Nanobody substitutions against a MADF domain-containing protein from Acanthoscelides obtectus

A tryptophan on a short strand near the N-terminus marked the site on this target, a MADF domain-containing protein from Acanthoscelides obtectus. Beside it lay the start of a helix and a loop carrying an isoleucine and an aspartate. All structures and binding effects below were computed, and experiments might show otherwise.

Target sequence: MSASIEWTHGAIEKLIDLYRQKPELWDPKDKTYHIKTKKHDAWTNISLDMGIDVDAVKSKITSLLSSYRREKGKMKKSTGTGKGRSK

Starting nanobody: QVQLQESGGGLVQAGGSLRLSCAASGGPISRYVMGWFRQAPGKEREFVAASIPDGLVMYYADSVRGRFTISRDNAKNTVYLEMNSLKPEDTAVYYCAAENGTGYGPVRPSFYRFWGQGTQVTVSS

Predicted starting complex, target first:
Amino acid sequence: MSASIEWTHGAIEKLIDLYRQKPELWDPKDKTYHIKTKKHDAWTNISLDMGIDVDAVKSKITSLLSSYRREKGKMKKSTGTGKGRSK
Amino acid sequence: QVQLQESGGGLVQAGGSLRLSCAASGGPISRYVMGWFRQAPGKEREFVAASIPDGLVMYYADSVRGRFTISRDNAKNTVYLEMNSLKPEDTAVYYCAAENGTGYGPVRPSFYRFWGQGTQVTVSS
């Protein structure tokens, strides 16, 4: 039996917000960045908050980061004015 | 304990559409993983779709992805399965299922404690 996961925009936003709150996962300057148990706990907490298993959470974060880096590399500097737009 | 009742089944021609409803009572669906399963004669019950609380993440069997949509209406305490581009192989009794425990595996029938009685969907060629 093969099944696929579909992430709504709201789920993606929630996931990104939870990830940002765990600097041990992404900030090398965080004092717990190199501590495996702290990273494990962080992933577990995100998994519990999302209601999705840890491997699916990690996979989605990896995919989002890869997409973000690609889009950042394509982005031209904008001098636009008068347009308020959230990302 | 939650109780589930499916409705909306019927006879439809191939290529057609149908929307199933699963009305819940005895507990708010917002706390439940909600799933749809189906069983054709002589076959095992198979996974169709699931919605994780609060409907932010969905699982779909690959055979229905892109054609079926699971959704919720918390105000009506009802889960839907919108079925488009129906094929004769979609013919089955469709069951709604619910589980409010934590865990992995909403694609497995054994994950769910609460089940409806089923509604027949027949797709003619």

Numbering ran sequentially along each chain, with no antibody scheme. Residues belong to the binder unless labelled as the target's.

In the starting model, CDR2 and the adjoining framework lay along the target's N-terminal stretch. Leu56, Met58, Tyr60 and Asp62 formed backbone hydrogen bonds with target Thr8, Glu6, Ser4 and Ser2, respectively, while Val57 rested against target Trp7 and Ile52. Each mutant was built on the best design so far, called the reference, and compared with it.

Mutant 1. The sequence containing arginine in place of Pro53, asparagine in place of Gly55 and valine in place of Leu56 was predicted to bind more loosely. No reliable complex emerged. Of these CDR2 residues, Leu56 had been the most engaged, hydrogen-bonding to target Thr8 and covering target Gly10 and Ala11. Shortening it or stiffening the turn at Gly55 may have hurt, but the effects could not be separated.

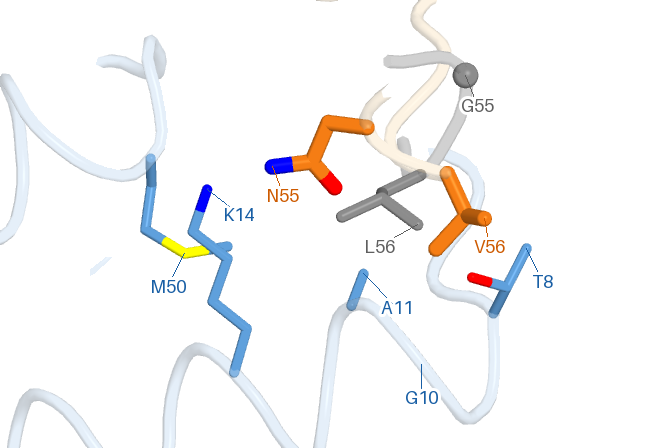
Valine in place of Leu56 and asparagine in place of Gly55 near target Thr8, Gly10 and Ala11, with old side chains gray, new ones orange and target residues blue. The close-ups each come from a single predicted structure, whose polar contacts are dashed; the description keeps to bonds found in a majority of the models.

Mutant 2. The predicted verdict on lysine in place of each of Pro53, Leu56 and Tyr59, with leucine in place of CDR3's Tyr104, was greatly reduced binding. The placement became uncertain. Leu56 and Tyr59 had covered nonpolar surface, the latter at target Ile5, where charged groups would probably be unwelcome. Tyr104 had leaned on target Asp53.

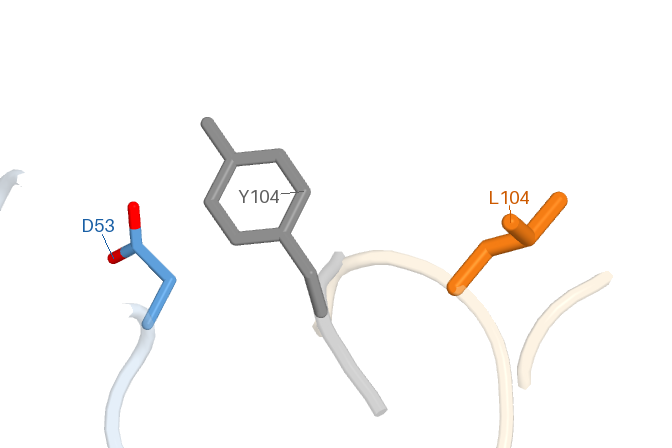
Leucine in place of Tyr104 beside target Asp53, laid onto the reference pose.

Mutant 3. With tryptophan in place of Gly55, tyrosine in place of Leu56 and valine in place of Tyr104, predicted binding was reduced. No dependable pose was found. Gly55 had only grazed target Thr8, and adjacent aromatic rings may have crowded that turn. Valine also offered nothing polar to target Asp53.

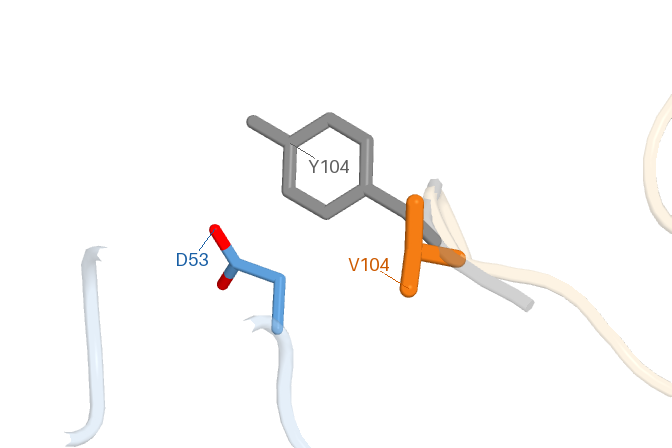
Valine in place of Tyr104 beside target Asp53, overlaid on the reference pose.

Mutant 4. Tyrosine in place of Gly55, tryptophan in place of Leu56 and histidine in place of Met58, when introduced into the reference, shifted predicted binding very unfavorably. The model could not settle on a complex. Met58 had paired with the backbone of target Glu6 and lain across target Glu6 and Thr8, a fit that a rigid ring might not reproduce.

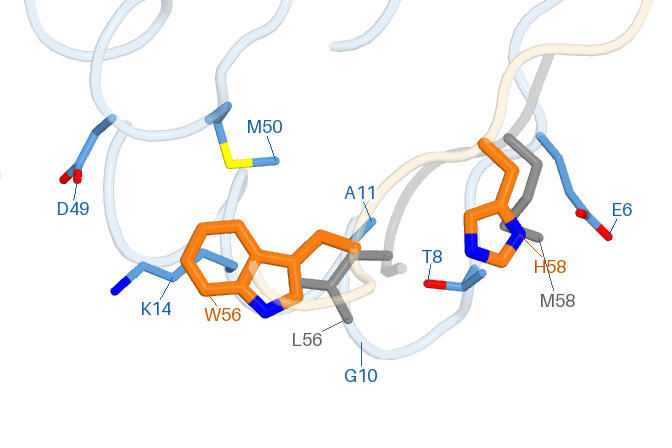
Tryptophan in place of Leu56 and histidine in place of Met58 near target Glu6, Thr8 and Ala11.

Mutant 5. The sequence containing alanine in place of Leu56, tryptophan in place of both Met58 and Tyr59, and isoleucine in place of Val107 was predicted to bind far more loosely. Its pose was unresolved. Alanine would cover less of the target helix, and the tryptophans may have crowded the paired strands. Val107, in CDR3, had merely brushed target Ala3.

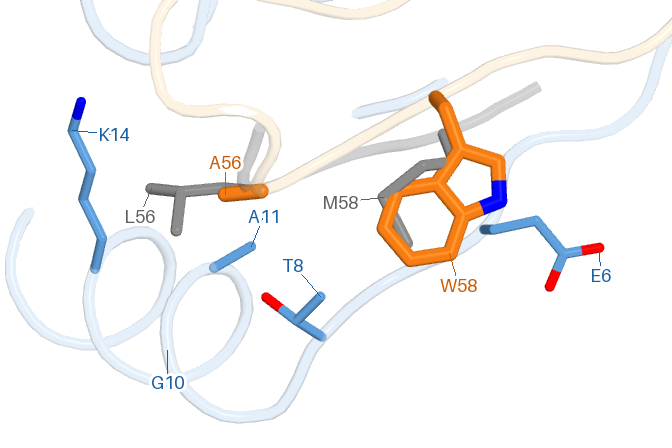
Alanine in place of Leu56 and tryptophan in place of Met58 near target Glu6, Thr8 and Gly10.

Mutant 6. The computed verdict on leucine in place of Ile52, valine in place of Gly55, phenylalanine in place of Leu56 and histidine in place of Tyr59 was sharply reduced binding. No trustworthy arrangement remained to inspect. The binder's Ile52 had only skimmed target Met50 and Gly51. Every mutant that had altered Gly55 had also altered Leu56, so neither could be blamed alone.

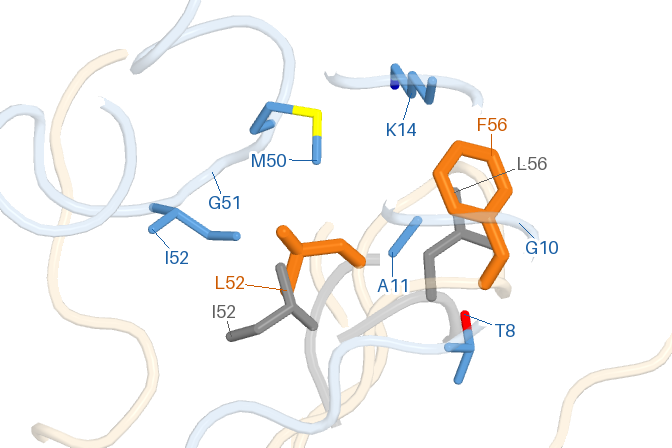
Phenylalanine in place of Leu56 and leucine in place of Ile52 near target Ala11, Met50 and Gly51.

Mutant 7. With isoleucine in place of Pro53, tyrosine in place of Val57 and threonine in place of Tyr104, predicted binding was much reduced. The docking was unreliable. Pro53 had made no lasting contact, whereas Val57 had nestled against target Trp7 and Ile52, a space possibly too small for tyrosine.

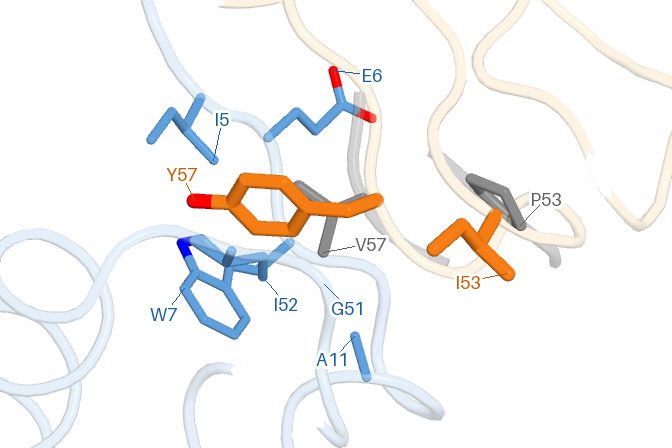
Tyrosine in place of Val57 and isoleucine in place of Pro53 near target Trp7 and Ile52, laid onto the reference pose.

Mutant 8. Isoleucine in place of Val57 and arginine in place of Tyr104, when put into the reference, shifted predicted binding favorably. Ile57 kept target Trp7 and Ile52 and also reached target Ala11, suggesting that the extra carbon filled spare hydrophobic room. Tyr59 gained contact with target Ile52. Arg104 touched target Asp53 more lightly than tyrosine had, though its charge may have helped. This pair became the reference.

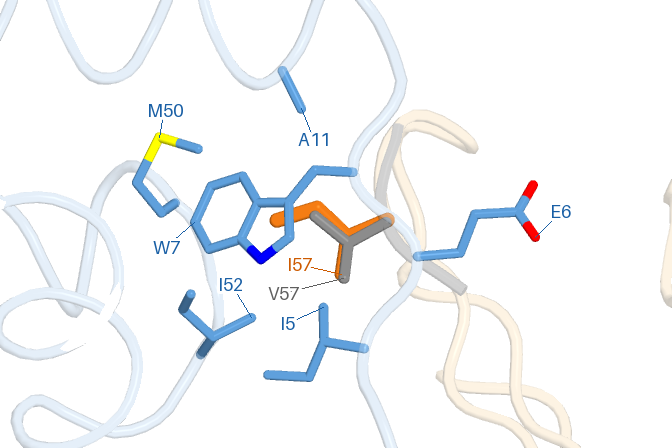
Isoleucine in place of Val57 among target Trp7, Ala11 and Ile52.

Mutant 9. The sequence containing methionine in place of Asp54 and phenylalanine in place of Val107 was predicted to bind much more loosely. It had no credible pose. Asp54, in CDR2, had formed a salt bridge with target Lys14, which neutral methionine could not supply. Phenylalanine also added bulk where valine had just reached target Met1 and Ala3.

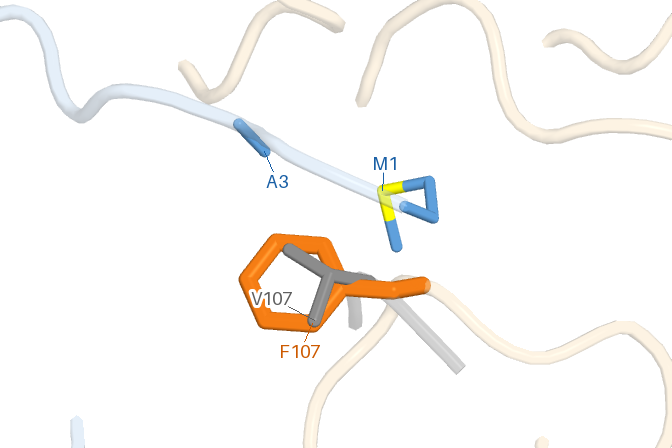
Phenylalanine in place of Val107 near target Met1 and Ala3.

Mutant 10. The predicted verdict on serine in place of Asn100 and asparagine in place of Gly105 was improved binding. Position 100 still had no steady partner, and position 105 still only grazed target Asp53. The gains lay elsewhere: Gly103 formed a backbone hydrogen bond with target Gly51, Thr102 settled against that glycine, and the binder's Ile52 met the target's Ile52. CDR3 may have been reshaped. Both substitutions were carried forward.

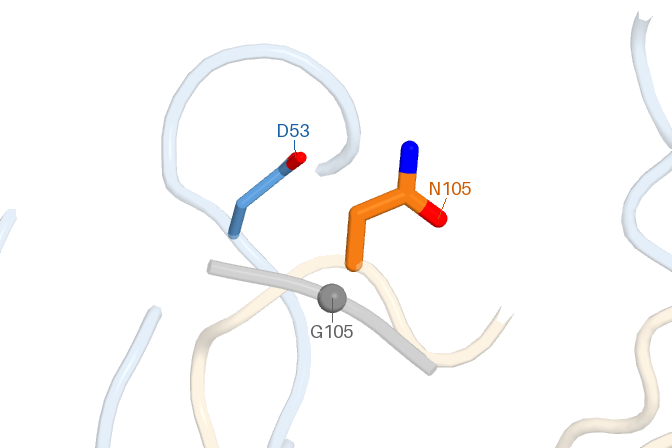
Asparagine in place of Gly105 beside target Asp53.

Mutant 11. With alanine in place of Gly55, valine in place of Leu56 and isoleucine in place of Arg104, predicted binding fell steeply. The complex was poorly defined. Even a small side chain might strain the glycine turn beside target Thr8, but this mutant also shortened Leu56 and removed the positive charge near target Asp53.

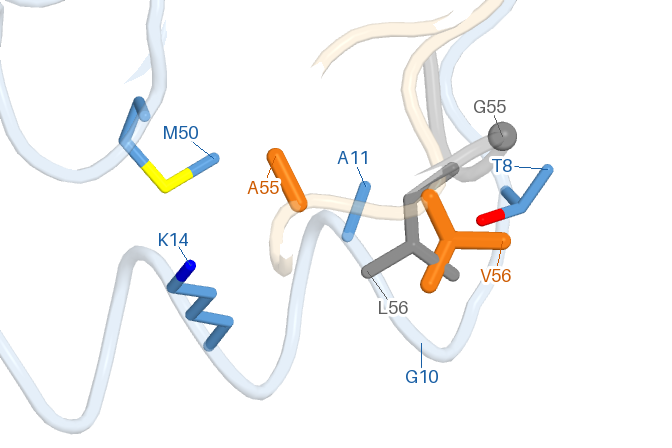
Valine in place of Leu56 and alanine in place of Gly55 near target Thr8, Gly10 and Ala11.

Mutant 12. Threonine in place of Ile52 and leucine in place of Thr102, when added to the reference, shifted predicted binding unfavorably. Position 52 gave up close contact with target Gly51 and Ile52, only skimming target Met50 and Gly51. Position 102 left target Gly51 to brush target Leu48, and Gly103 lost its hydrogen bond. In this background, the hold on the target loop apparently slackened.

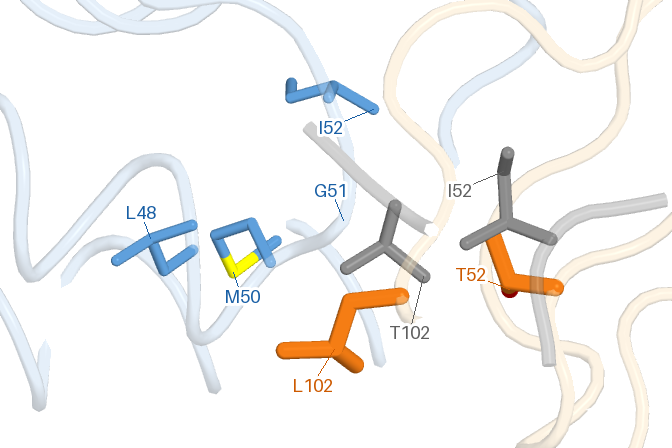
Threonine in place of Ile52 and leucine in place of Thr102 near target Leu48, Gly51 and Ile52.

Mutant 13. The sequence containing glutamine in place of Asp54 and histidine in place of Gly103 was predicted to bind more loosely. His103 traded glycine's backbone pairing for another hydrogen bond to the backbone of target Gly51 and lay against target Gly51 and Ile52. Thr102 reached target Leu48. Gln54, however, lost the salt bridge to target Lys14, which plausibly outweighed those additions.

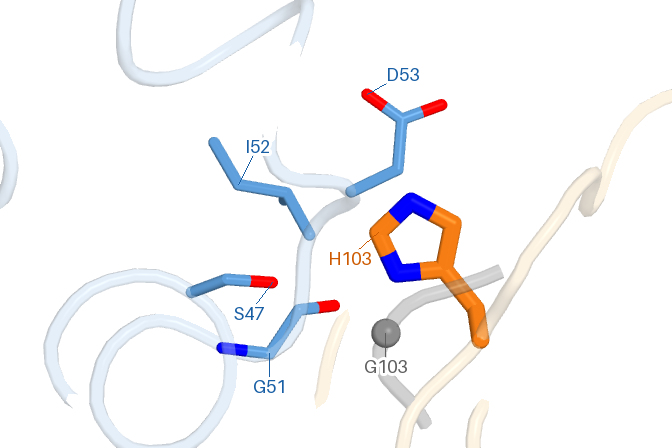
Histidine in place of Gly103 near target Gly51, Ile52 and Asp53.

Mutant 14. The computed verdict on glycine in place of Asp54, tryptophan in place of Leu56 and phenylalanine in place of Tyr59 was reduced binding. Trp56 and Phe59 preserved their predecessors' contacts, so both rings could be accommodated. The salt bridge to target Lys14 vanished, as did the contacts of Ile52, Thr102 and Gly103 with target Gly51. These losses seemed the likelier cause.

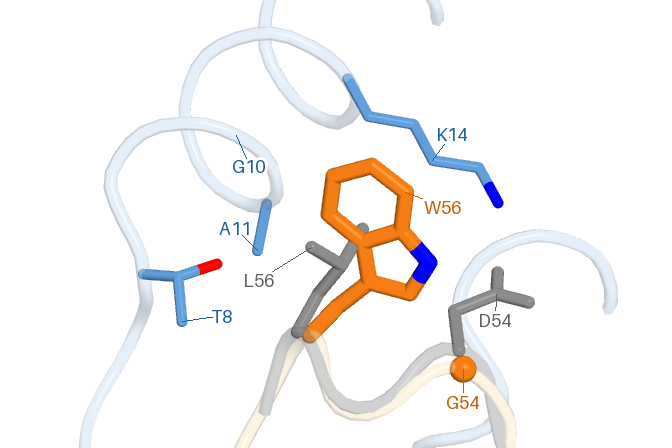
Tryptophan in place of Leu56 and glycine in place of Asp54 near target Thr8, Ala11 and Lys14.

Mutant 15. With asparagine in place of Gly101, leucine in place of Thr102, lysine in place of Arg104 and threonine in place of Arg108, all in CDR3, predicted binding was enhanced. Leu102 lightly touched target Leu48 and Gly51, while Lys104 kept a positive charge by target Asp53 and also grazed target Gly51 and Ile52. Positions 101 and 108 remained without steady partners. Such faint contacts did not explain the gain. This mutant became the reference.

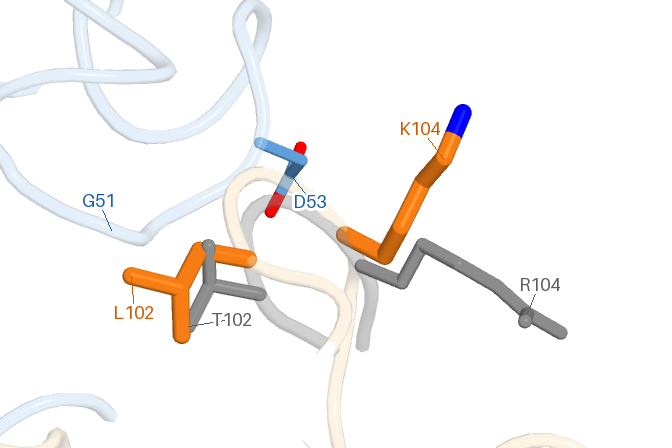
Lysine in place of Arg104 and leucine in place of Thr102 near target Gly51 and Asp53.

Mutant 16. Phenylalanine in place of both Leu56 and Tyr59, glutamate in place of Ile57 and leucine in place of Gly103, when placed in the reference, shifted predicted binding strongly for the worse. No convincing pose survived. Burying glutamate against target Trp7, Ala11 and Ile52 was a likely cost, though leucine may also have disturbed Gly103's pairing with target Gly51.

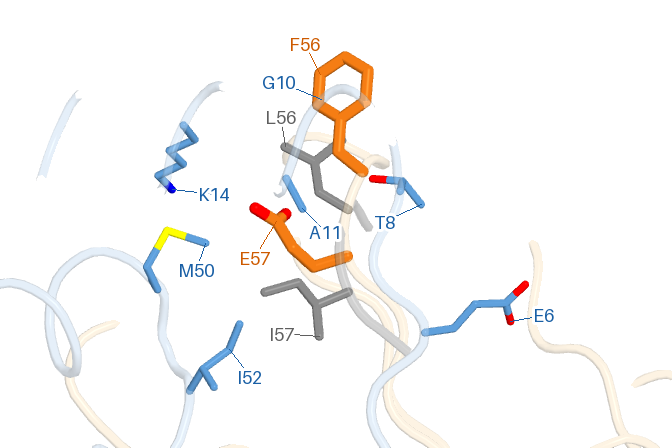
Glutamate in place of Ile57 and phenylalanine in place of Leu56 near target Trp7, Ala11 and Ile52.

Mutant 17. The sequence containing threonine in place of Ile52, leucine in place of Glu99 and glutamate in place of Pro109 was predicted to bind more tightly. Asn105 closed onto target Asp53, but Thr52 touched the target loop more lightly than isoleucine had, and the hydrogen bonds from Gly103 to target Gly51 and from Asp62 to target Ser4 disappeared. CDR3 positions 99 and 109 made no lasting contact before or after, so the contacts left the gain largely unexplained. These substitutions were kept.

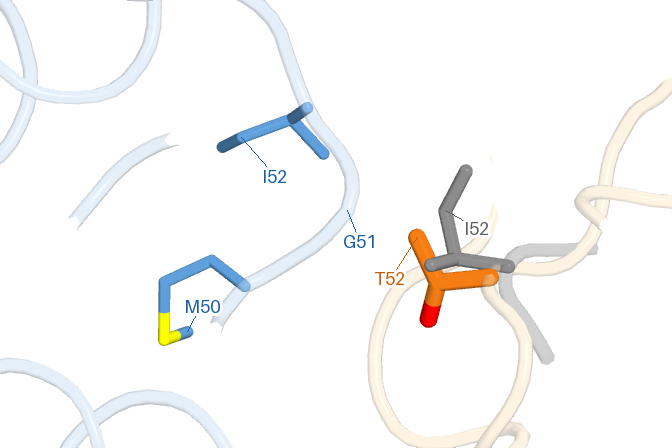
Threonine in place of Ile52 near target Met50, Gly51 and Ile52.

Mutant 17 was the best design overall, combining the substitutions of mutants 8, 10, 15 and 17. It had a confidently modelled interface and was predicted to bind far better than the start.

Final nanobody: QVQLQESGGGLVQAGGSLRLSCAASGGPISRYVMGWFRQAPGKEREFVAASTPDGLIMYYADSVRGRFTISRDNAKNTVYLEMNSLKPEDTAVYYCAALSNLGKNPVTESFYRFWGQGTQVTVSS

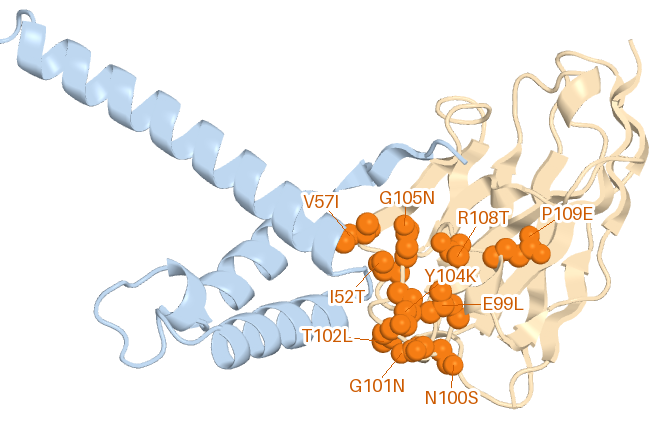
The final complex, with the target pale blue, the binder pale orange and side chains that differ from the start as orange spheres.

The predictions favored a binder that kept the backbone pairing of positions 56, 58, 60 and 62 with target Thr8, Glu6, Ser4 and Ser2. They favored a medium aliphatic side chain at 57, isoleucine against target Trp7, Ala11 and Ile52, flanked by Leu56, Met58 and an aromatic ring at 59 over target Ile5 and Ile52. An acidic residue at 54 suited target Lys14. Near target Asp53, they favored arginine or lysine at 104 and asparagine at 105. The hydrogen bond to target Gly51 was dispensable, and Thr52 and Leu102 each appeared in both a gain and a loss.

No substitution was tested alone, so these preferences remained inferences. The predictions argued against removing the charge at 54, replacing Gly55 and Leu56 together, putting uncharged aliphatic residues or threonine at 104, and bringing charge or much more bulk to positions 57 through 59.